The target is a hydrolase from Lachnospiraceae.

Target sequence: MIKTDTKMLIFDMDGLMVDTERMAIESWEICLKKLNLPIDREFLISLMGTTKFSIYSKFDDKYGKDFDYEHKIQPQFAQKKMELIIAEKPENLRKKGLIELINFAKENGLKIAVASSSTKDEVEKILKKAEVIDFFDFIICGDEVKNGKPDPEIFLKAVEKAGVSKENTIILEDSTNGLLAAYNAGIKSIFVKDIVSPPEEVLKTVWKKADSLIDVIDII

Starting minibinder: RDALIAALKRRIRQLQQEIAQVRSQIAQSAGGGGDRAERRRRRLEELQREAQQLERLIERVAAQ

Predicted structure:
């Protein structure tokens, strides 16, 4: 039974539906090892939830000015991360509680959508591997918007496409930029923790916090 | 709200410092094309775009 007036849930993908942030850390470790560079896991964890451009400057600070992350790391990182995802078992790729929350939403007549900063090709491959793509009413991807998170565009597009009001929509997110996008859109969010928590001032913008996707059932 | 605006302003300051850094890199190695020069110009444009996005976000937050 739904406790709220919720008609739609919007899911972020990375770090929320699927454990792709763990695989990102593993991929960075593989790339650094190949370059004979020191591996600092705390440093790699600090990259979670930051922008691509912040990652560039963090690598410059860690490994030397003008490191050139886009050339030295990015291509091999992207390839290795996808290889790890495809090699994973669907049940290990999915975050805990994902199937339960999806079933709960469908049983209660909620629309469910994905709004991801990743490209359509990546999102489809990952969600097919996780065996959840067919549950969603629609998917909006990063290459379908002009302005990525923290711009609200992706979430506003989802609300418009669904024909559901902002007041009846809840966004599930784990990242600083995603939570800021929800706040900027004027749409309630539930923060679901992954590896790294956003700064406290960002967390103050959320409607509710959950430890996992199963706990979202008790909130809505 | 004030705490959120302060955090956003800190992010913009960090981006402005990075923008200055990338401009310096472009100037020091300028005069040629090549993949690295193009990557630096692309990075500069993307940093500027992100800073602009955050400035707009601050304006919207402040207007509420």

All structures and outcomes below are a model's predictions, and none has been checked by experiment.

## Glu50Tyr

Binder Glu50, on helix 2, touched and hydrogen-bonded to target Thr51. Swapping it for tyrosine was expected to improve binding. The ring lay against target Thr51, Phe53 and Pro150 and hydrogen-bonded to Asn177, probably suiting a site with both nonpolar surface and a polar partner. The swap was kept.

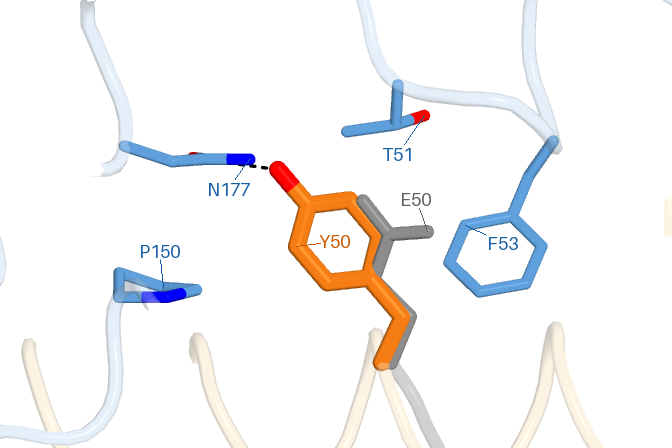
Glu50Tyr with target Thr51, Phe53, Pro150 and Asn177; the old side chain is gray, the new one orange and target residues blue. These views use one predicted model apiece and draw its polar contacts as dashes; the description keeps to bonds found in a majority of the models.

## Leu47Ile and Arg60Lys

On helix 2, Leu47 rested on target Phe53 and Arg60 hydrogen-bonded to target Asn184. Predicted binding after Leu47Ile and Arg60Lys was better than that of the best design so far. Ile47 retained its contact, while Lys60 added a hydrogen bond to Asn184's backbone. Either swap could have been responsible, and both were carried forward.

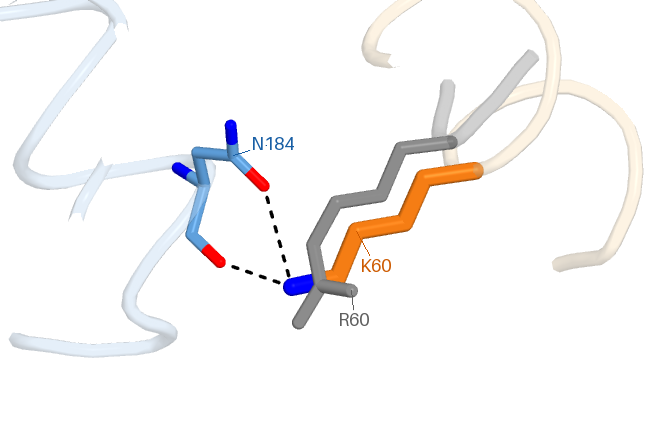
Arg60Lys beside target Asn184.

## Tyr50Phe

This variant removed the hydroxyl with which Tyr50 bonded to target Asn177. Per the model, Tyr50Phe probably impaired recognition of the target. The ring kept its neighbors but lost the hydrogen bond, suggesting that the hydroxyl mattered. Binder Gln53 also let go of target Gly148 and Pro150.

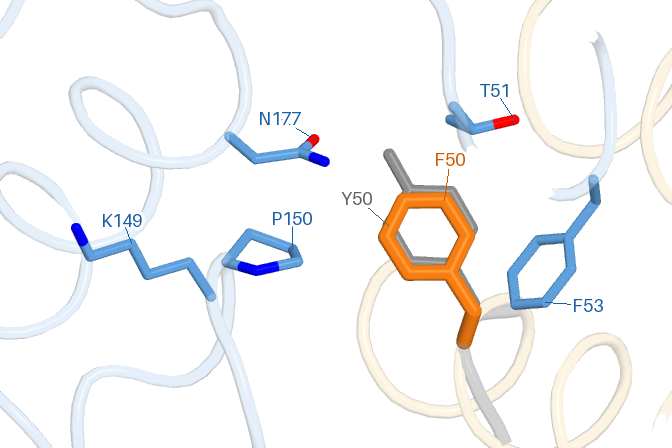
Tyr50Phe among target Thr51, Phe53, Pro150 and Asn177.

## Arg40Met and Tyr50His

Arg40, on helix 2, formed a salt bridge with target Asp66, and Tyr50 spanned target Thr51, Phe53, Pro150 and Asn177. Carrying Arg40Met and Tyr50His, the binder was predicted to attach less firmly. Met40 found no lasting partner, and the smaller His50 reached only Thr51 and Pro150. Either loss could explain the result.

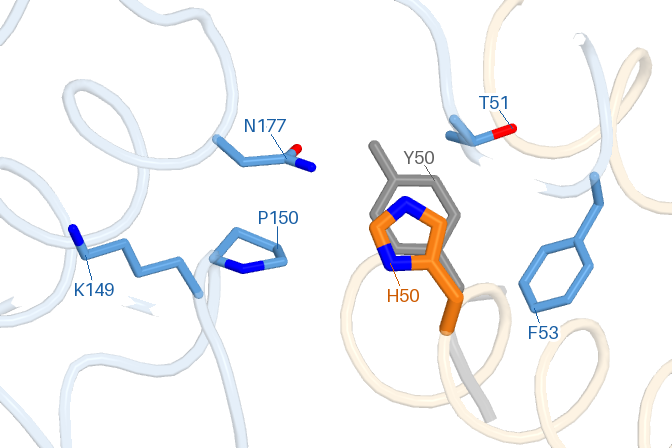
Tyr50His with target Thr51, Phe53, Pro150 and Asn177.

## Arg36His

Arg36, early in helix 2, made salt bridges with target Asp66 and Asp68. Arg36His was expected to weaken binding. Histidine still hydrogen-bonded to Asp68 but formed no salt bridge. Being shorter and mostly neutral, it probably suited this acidic patch less well.

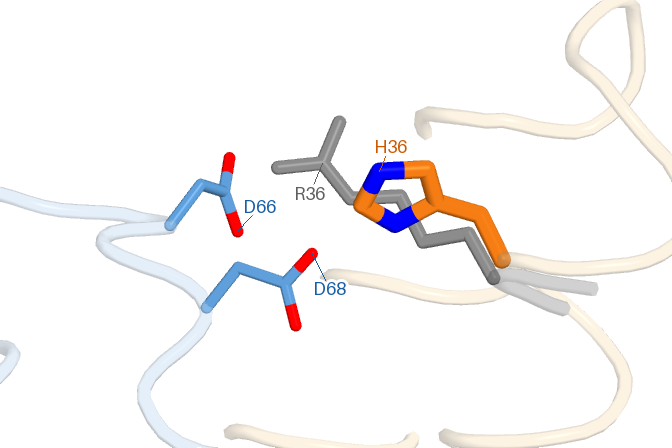
Arg36His near target Asp66 and Asp68.

## Leu4Lys and Gln53His

Leu4, on helix 1, leaned on target Tyr183, while Gln53, on helix 2, touched target Pro150 and bonded to Gly148's backbone. Modelled binding after Leu4Lys and Gln53His was far worse than that of the best design so far. The model could not place this variant reliably. A charge at a nonpolar contact or a ring crowding the target's loop may have been to blame.

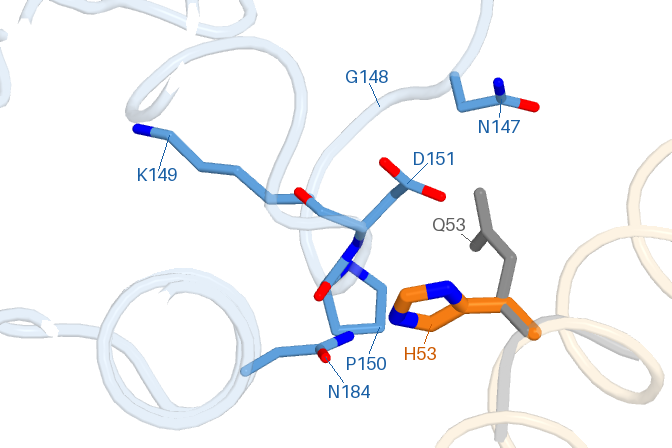
Gln53His near target Gly148 and Pro150, with the variant laid onto the earlier design's pose.

## Ile47Glu

Ile47 sat against target Phe53. Per the model, Ile47Glu probably impaired recognition severely. No trustworthy binding arrangement emerged. Leucine and isoleucine had both been accommodated here, so the likely problem was the cost of shielding a carboxylate from water beside an aromatic ring.

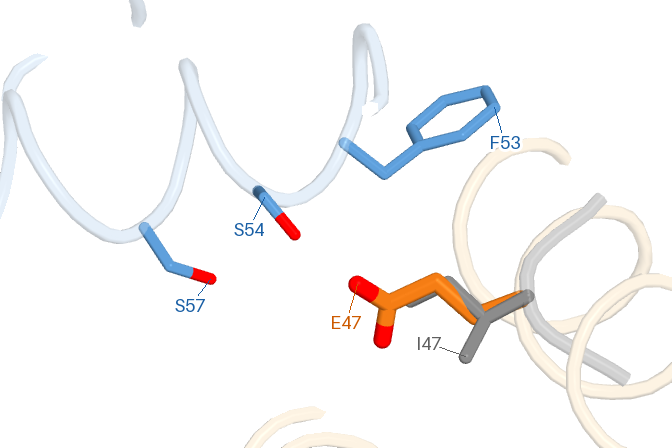
Ile47Glu with target Phe53, Ser54 and Ser57.

## Leu54Gln

Leu54, on helix 2, only grazed target Pro150. Carrying Leu54Gln, the binder was predicted to attach far less firmly. Glutamine grazed Pro150 too, while binder Gln53 lost its target contacts. That hardly explains so large a drop; perhaps leucine helped hold the binder's helices together.

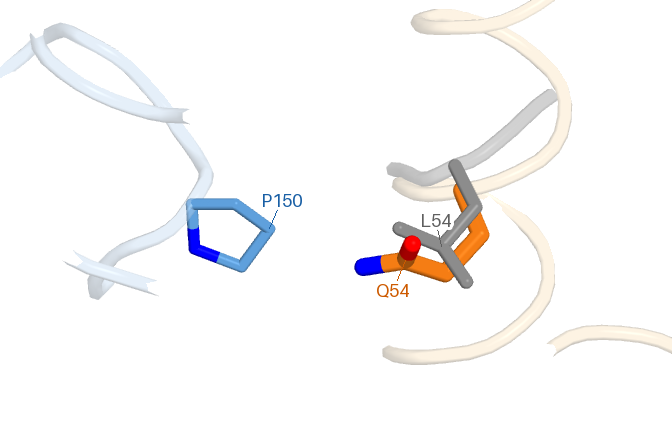
Leu54Gln beside target Pro150.

## Arg36Lys and Tyr50Gln

Arg36 paired with target Asp66 and Asp68, and Tyr50 lay between target Phe53, Pro150 and Asn177. Arg36Lys with Tyr50Gln was expected to weaken binding greatly. The variant's placement was too uncertain to read contacts from. Lysine preserved the charge, making the lost ring a plausible suspect, but neither swap was tested alone.

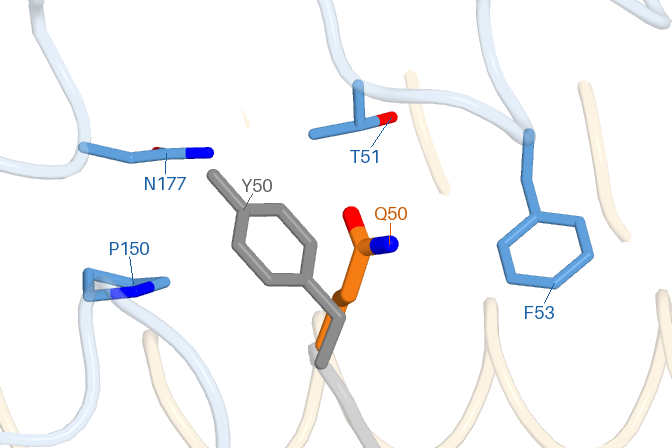
Tyr50Gln with target Thr51, Phe53, Pro150 and Asn177.

## Arg11Met and Gln53Ser

Arg11, on helix 1, brushed target Thr51, and Gln53 contacted target Gly148 and Pro150. Computed binding after Arg11Met and Gln53Ser surpassed that of the best design so far. Met11 lightly met target Thr176 and Leu180. Ser53 gave up the Gly148 bond but stayed against Pro150, and binder Arg56 gained a salt bridge with target Asp151. A nonpolar residue near Leu180 or a smaller one by the loop may have helped. Both swaps were kept.

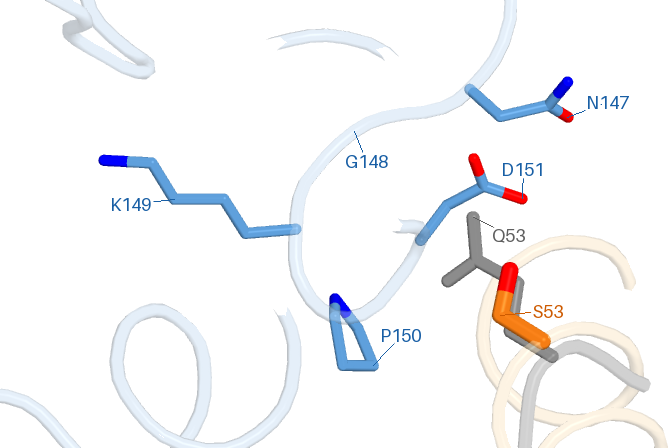
Gln53Ser along the target loop from Asn147 to Asp151.

## Glu18Leu and Arg39Tyr

Glu18, on helix 1, skimmed target Phe53, Ser54 and Ser57, while Arg39, on helix 2, made salt bridges with target Asp68 and Glu70. Per the model, Glu18Leu with Arg39Tyr probably impaired recognition. Leu18 settled on Phe53, and Tyr39 on target Glu70 and His71. The lost charge pairing may have outweighed this packing, though the swaps could not be separated.

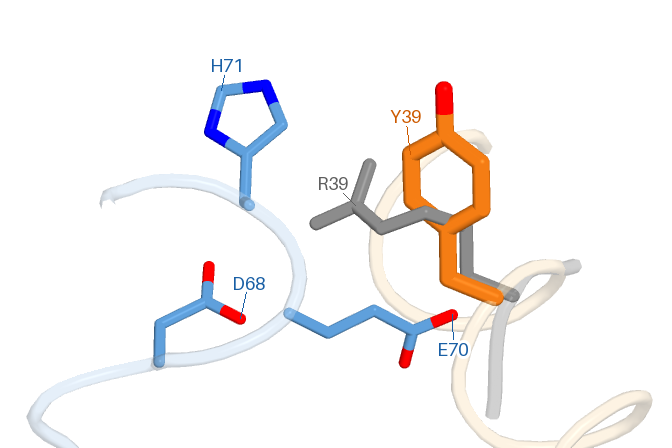
Arg39Tyr with target Asp68, Glu70 and His71.

## Leu4Val

Leu4 touched target Tyr183 and Thr205. Carrying Leu4Val, the binder was predicted to hold on less firmly. Valine contacted Tyr183 and target Leu180 but not Thr205, and binder Ala7 and Leu8 lost their previous contacts. The shorter side chain probably altered how helix 1 was seated.

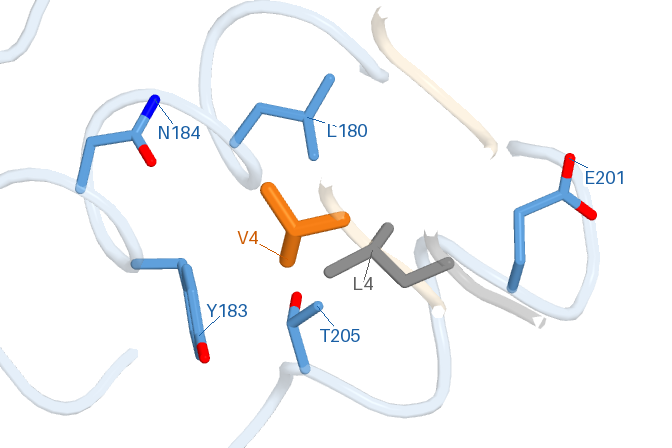
Leu4Val among target Leu180, Tyr183 and Thr205.

## Lys60Gln and Val61Thr

Near the end of helix 2, Lys60 hydrogen-bonded to target Asn184, and Val61 just reached target Tyr183. Lys60Gln with Val61Thr was expected to weaken binding. Thr61 remained marginal, and Gln60 made only glancing contact with Asn184. The missing hydrogen bonds were a likely cause, although threonine also favors helices poorly.

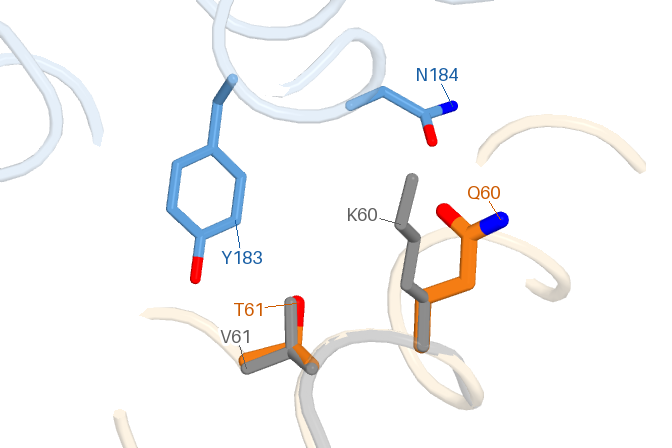
Lys60Gln and Val61Thr beside target Tyr183 and Asn184.

## Leu54Trp

Leu54 made only light contact with target Pro150. Predicted binding after Leu54Trp fell below that of the best design so far. Tryptophan pressed against Pro150 and target Leu180, but binder Ser53 came off Pro150. Together with the glutamine result, this suggested that the position needed a nonpolar residue of moderate size.

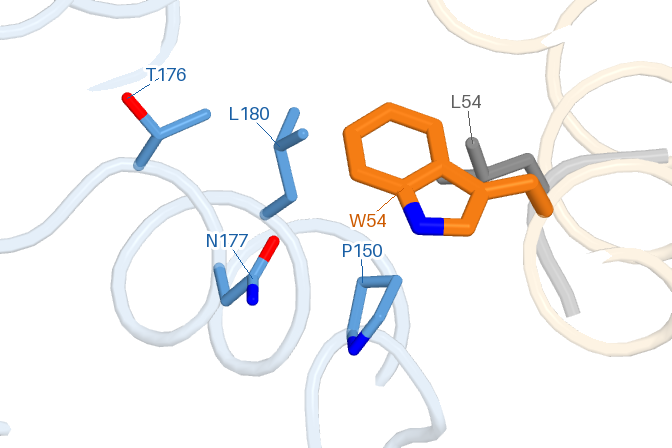
Leu54Trp with target Pro150 and Leu180.

## Met11Lys

Met11 lay at the edge of target Thr176 and Leu180. Per the model, Met11Lys probably impaired recognition. Lysine brushed target Ser54 instead, and binder Leu4 and Leu8 lost contact with target Thr205 and Leu180, respectively. A positive charge seemed to suit this spot poorly, consistent with the earlier gain when Arg11 was among the residues replaced.

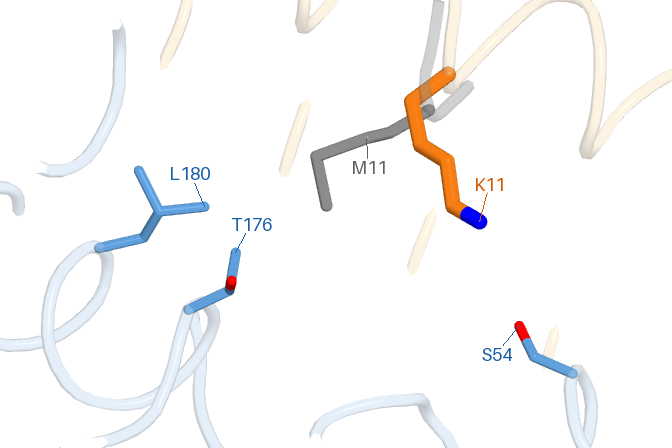
Met11Lys with target Ser54, Thr176 and Leu180.

## Ala7Trp and Arg43Pro

Ala7, on helix 1, touched target Glu201, and Arg43, on helix 2, lay against target Tyr56. Carrying Ala7Trp and Arg43Pro, the binder was predicted to attach less firmly. Trp7 spread across target Thr176, Leu180, Pro199, Glu201 and Val202, while Pro43 had no stable contact. Proline may have disrupted its helix, or tryptophan may have been too bulky.

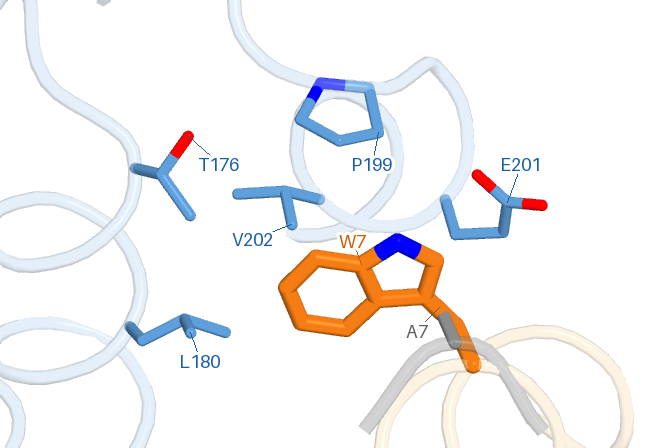
Ala7Trp among target Thr176, Leu180, Pro199, Glu201 and Val202.

## Arg43Met

Here Arg43, the neighbor of target Tyr56, was swapped on its own. Arg43Met was expected to improve binding. Methionine touched both Tyr56 and target Phe53, and binder Glu18 gained contacts with Phe53 and target Thr51. A flexible, uncharged chain probably fitted these aromatic rings well enough to offset lost salt bridges to target Asp66 and Asp68. The swap was kept.

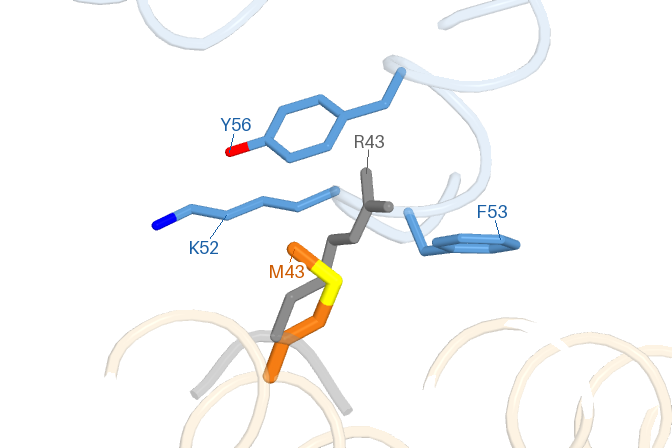
Arg43Met with target Phe53 and Tyr56.

## Glu18Pro

Glu18 now hydrogen-bonded to target Thr51 and touched target Phe53. Modelled binding after Glu18Pro was about level with that of the best design so far. Proline lost the bond but contacted Phe53 and target Ser57, and binder Gln21 bonded to Ser57. Gains and losses may have cancelled out, and the swap was not kept.

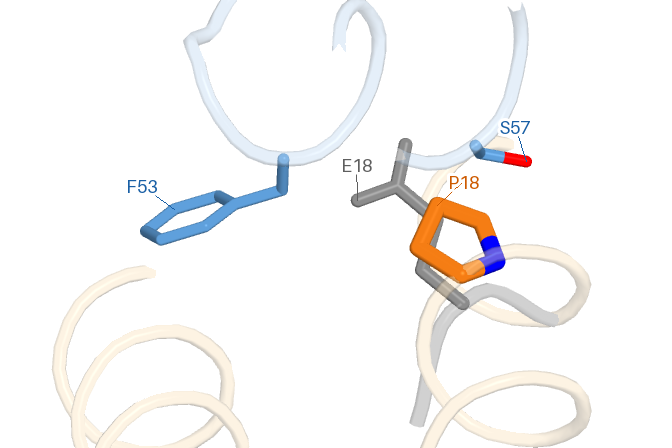
Glu18Pro near target Phe53 and Ser57, with the old binder laid onto the new pose.

## What this target wants

The best design overall carried Arg11Met, Arg43Met, Leu47Ile, Glu50Tyr, Gln53Ser and Arg60Lys. It had a confidently modelled interface and was predicted to bind far better than the starting design.

Final sequence: RDALIAALKRMIRQLQQEIAQVRSQIAQSAGGGGDRAERRRRMLEEIQRYAQSLERLIEKVAAQ

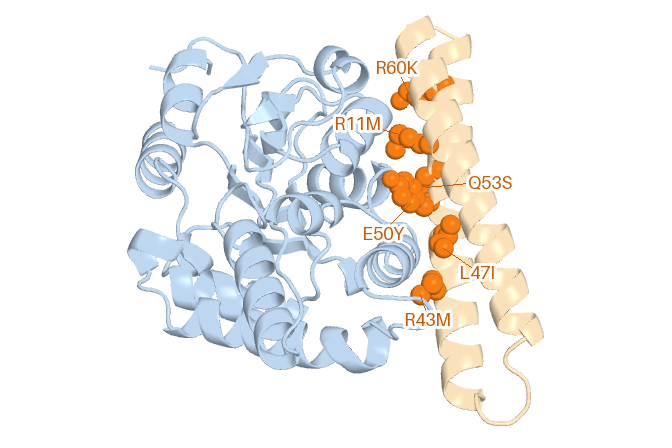
The final complex, with the target pale blue, the binder pale orange and side chains that differ from the start as orange spheres.

The predictions favored tyrosine at binder position 50, with its ring against target Thr51 and Pro150 and its hydroxyl bonded to Asn177. They also favored moderately sized nonpolar residues: Met43 on target Phe53 and Tyr56, Ile47 nearby, Leu54 by target Pro150, and Leu4 and Met11 toward target Tyr183 and Leu180.

Around these, the model preferred Arg36, and probably Arg39, facing the target's acidic patch. Ser53 by target Asp151 and Lys60 by target Asn184 fitted too, though each arrived with another swap.

The predictions argued against charge at binder positions 11 and 47, shortening Leu4, removing Tyr50's hydroxyl, and making position 54 polar or bulky. Extra contact alone, as in both tryptophan variants, did not ensure better predicted binding.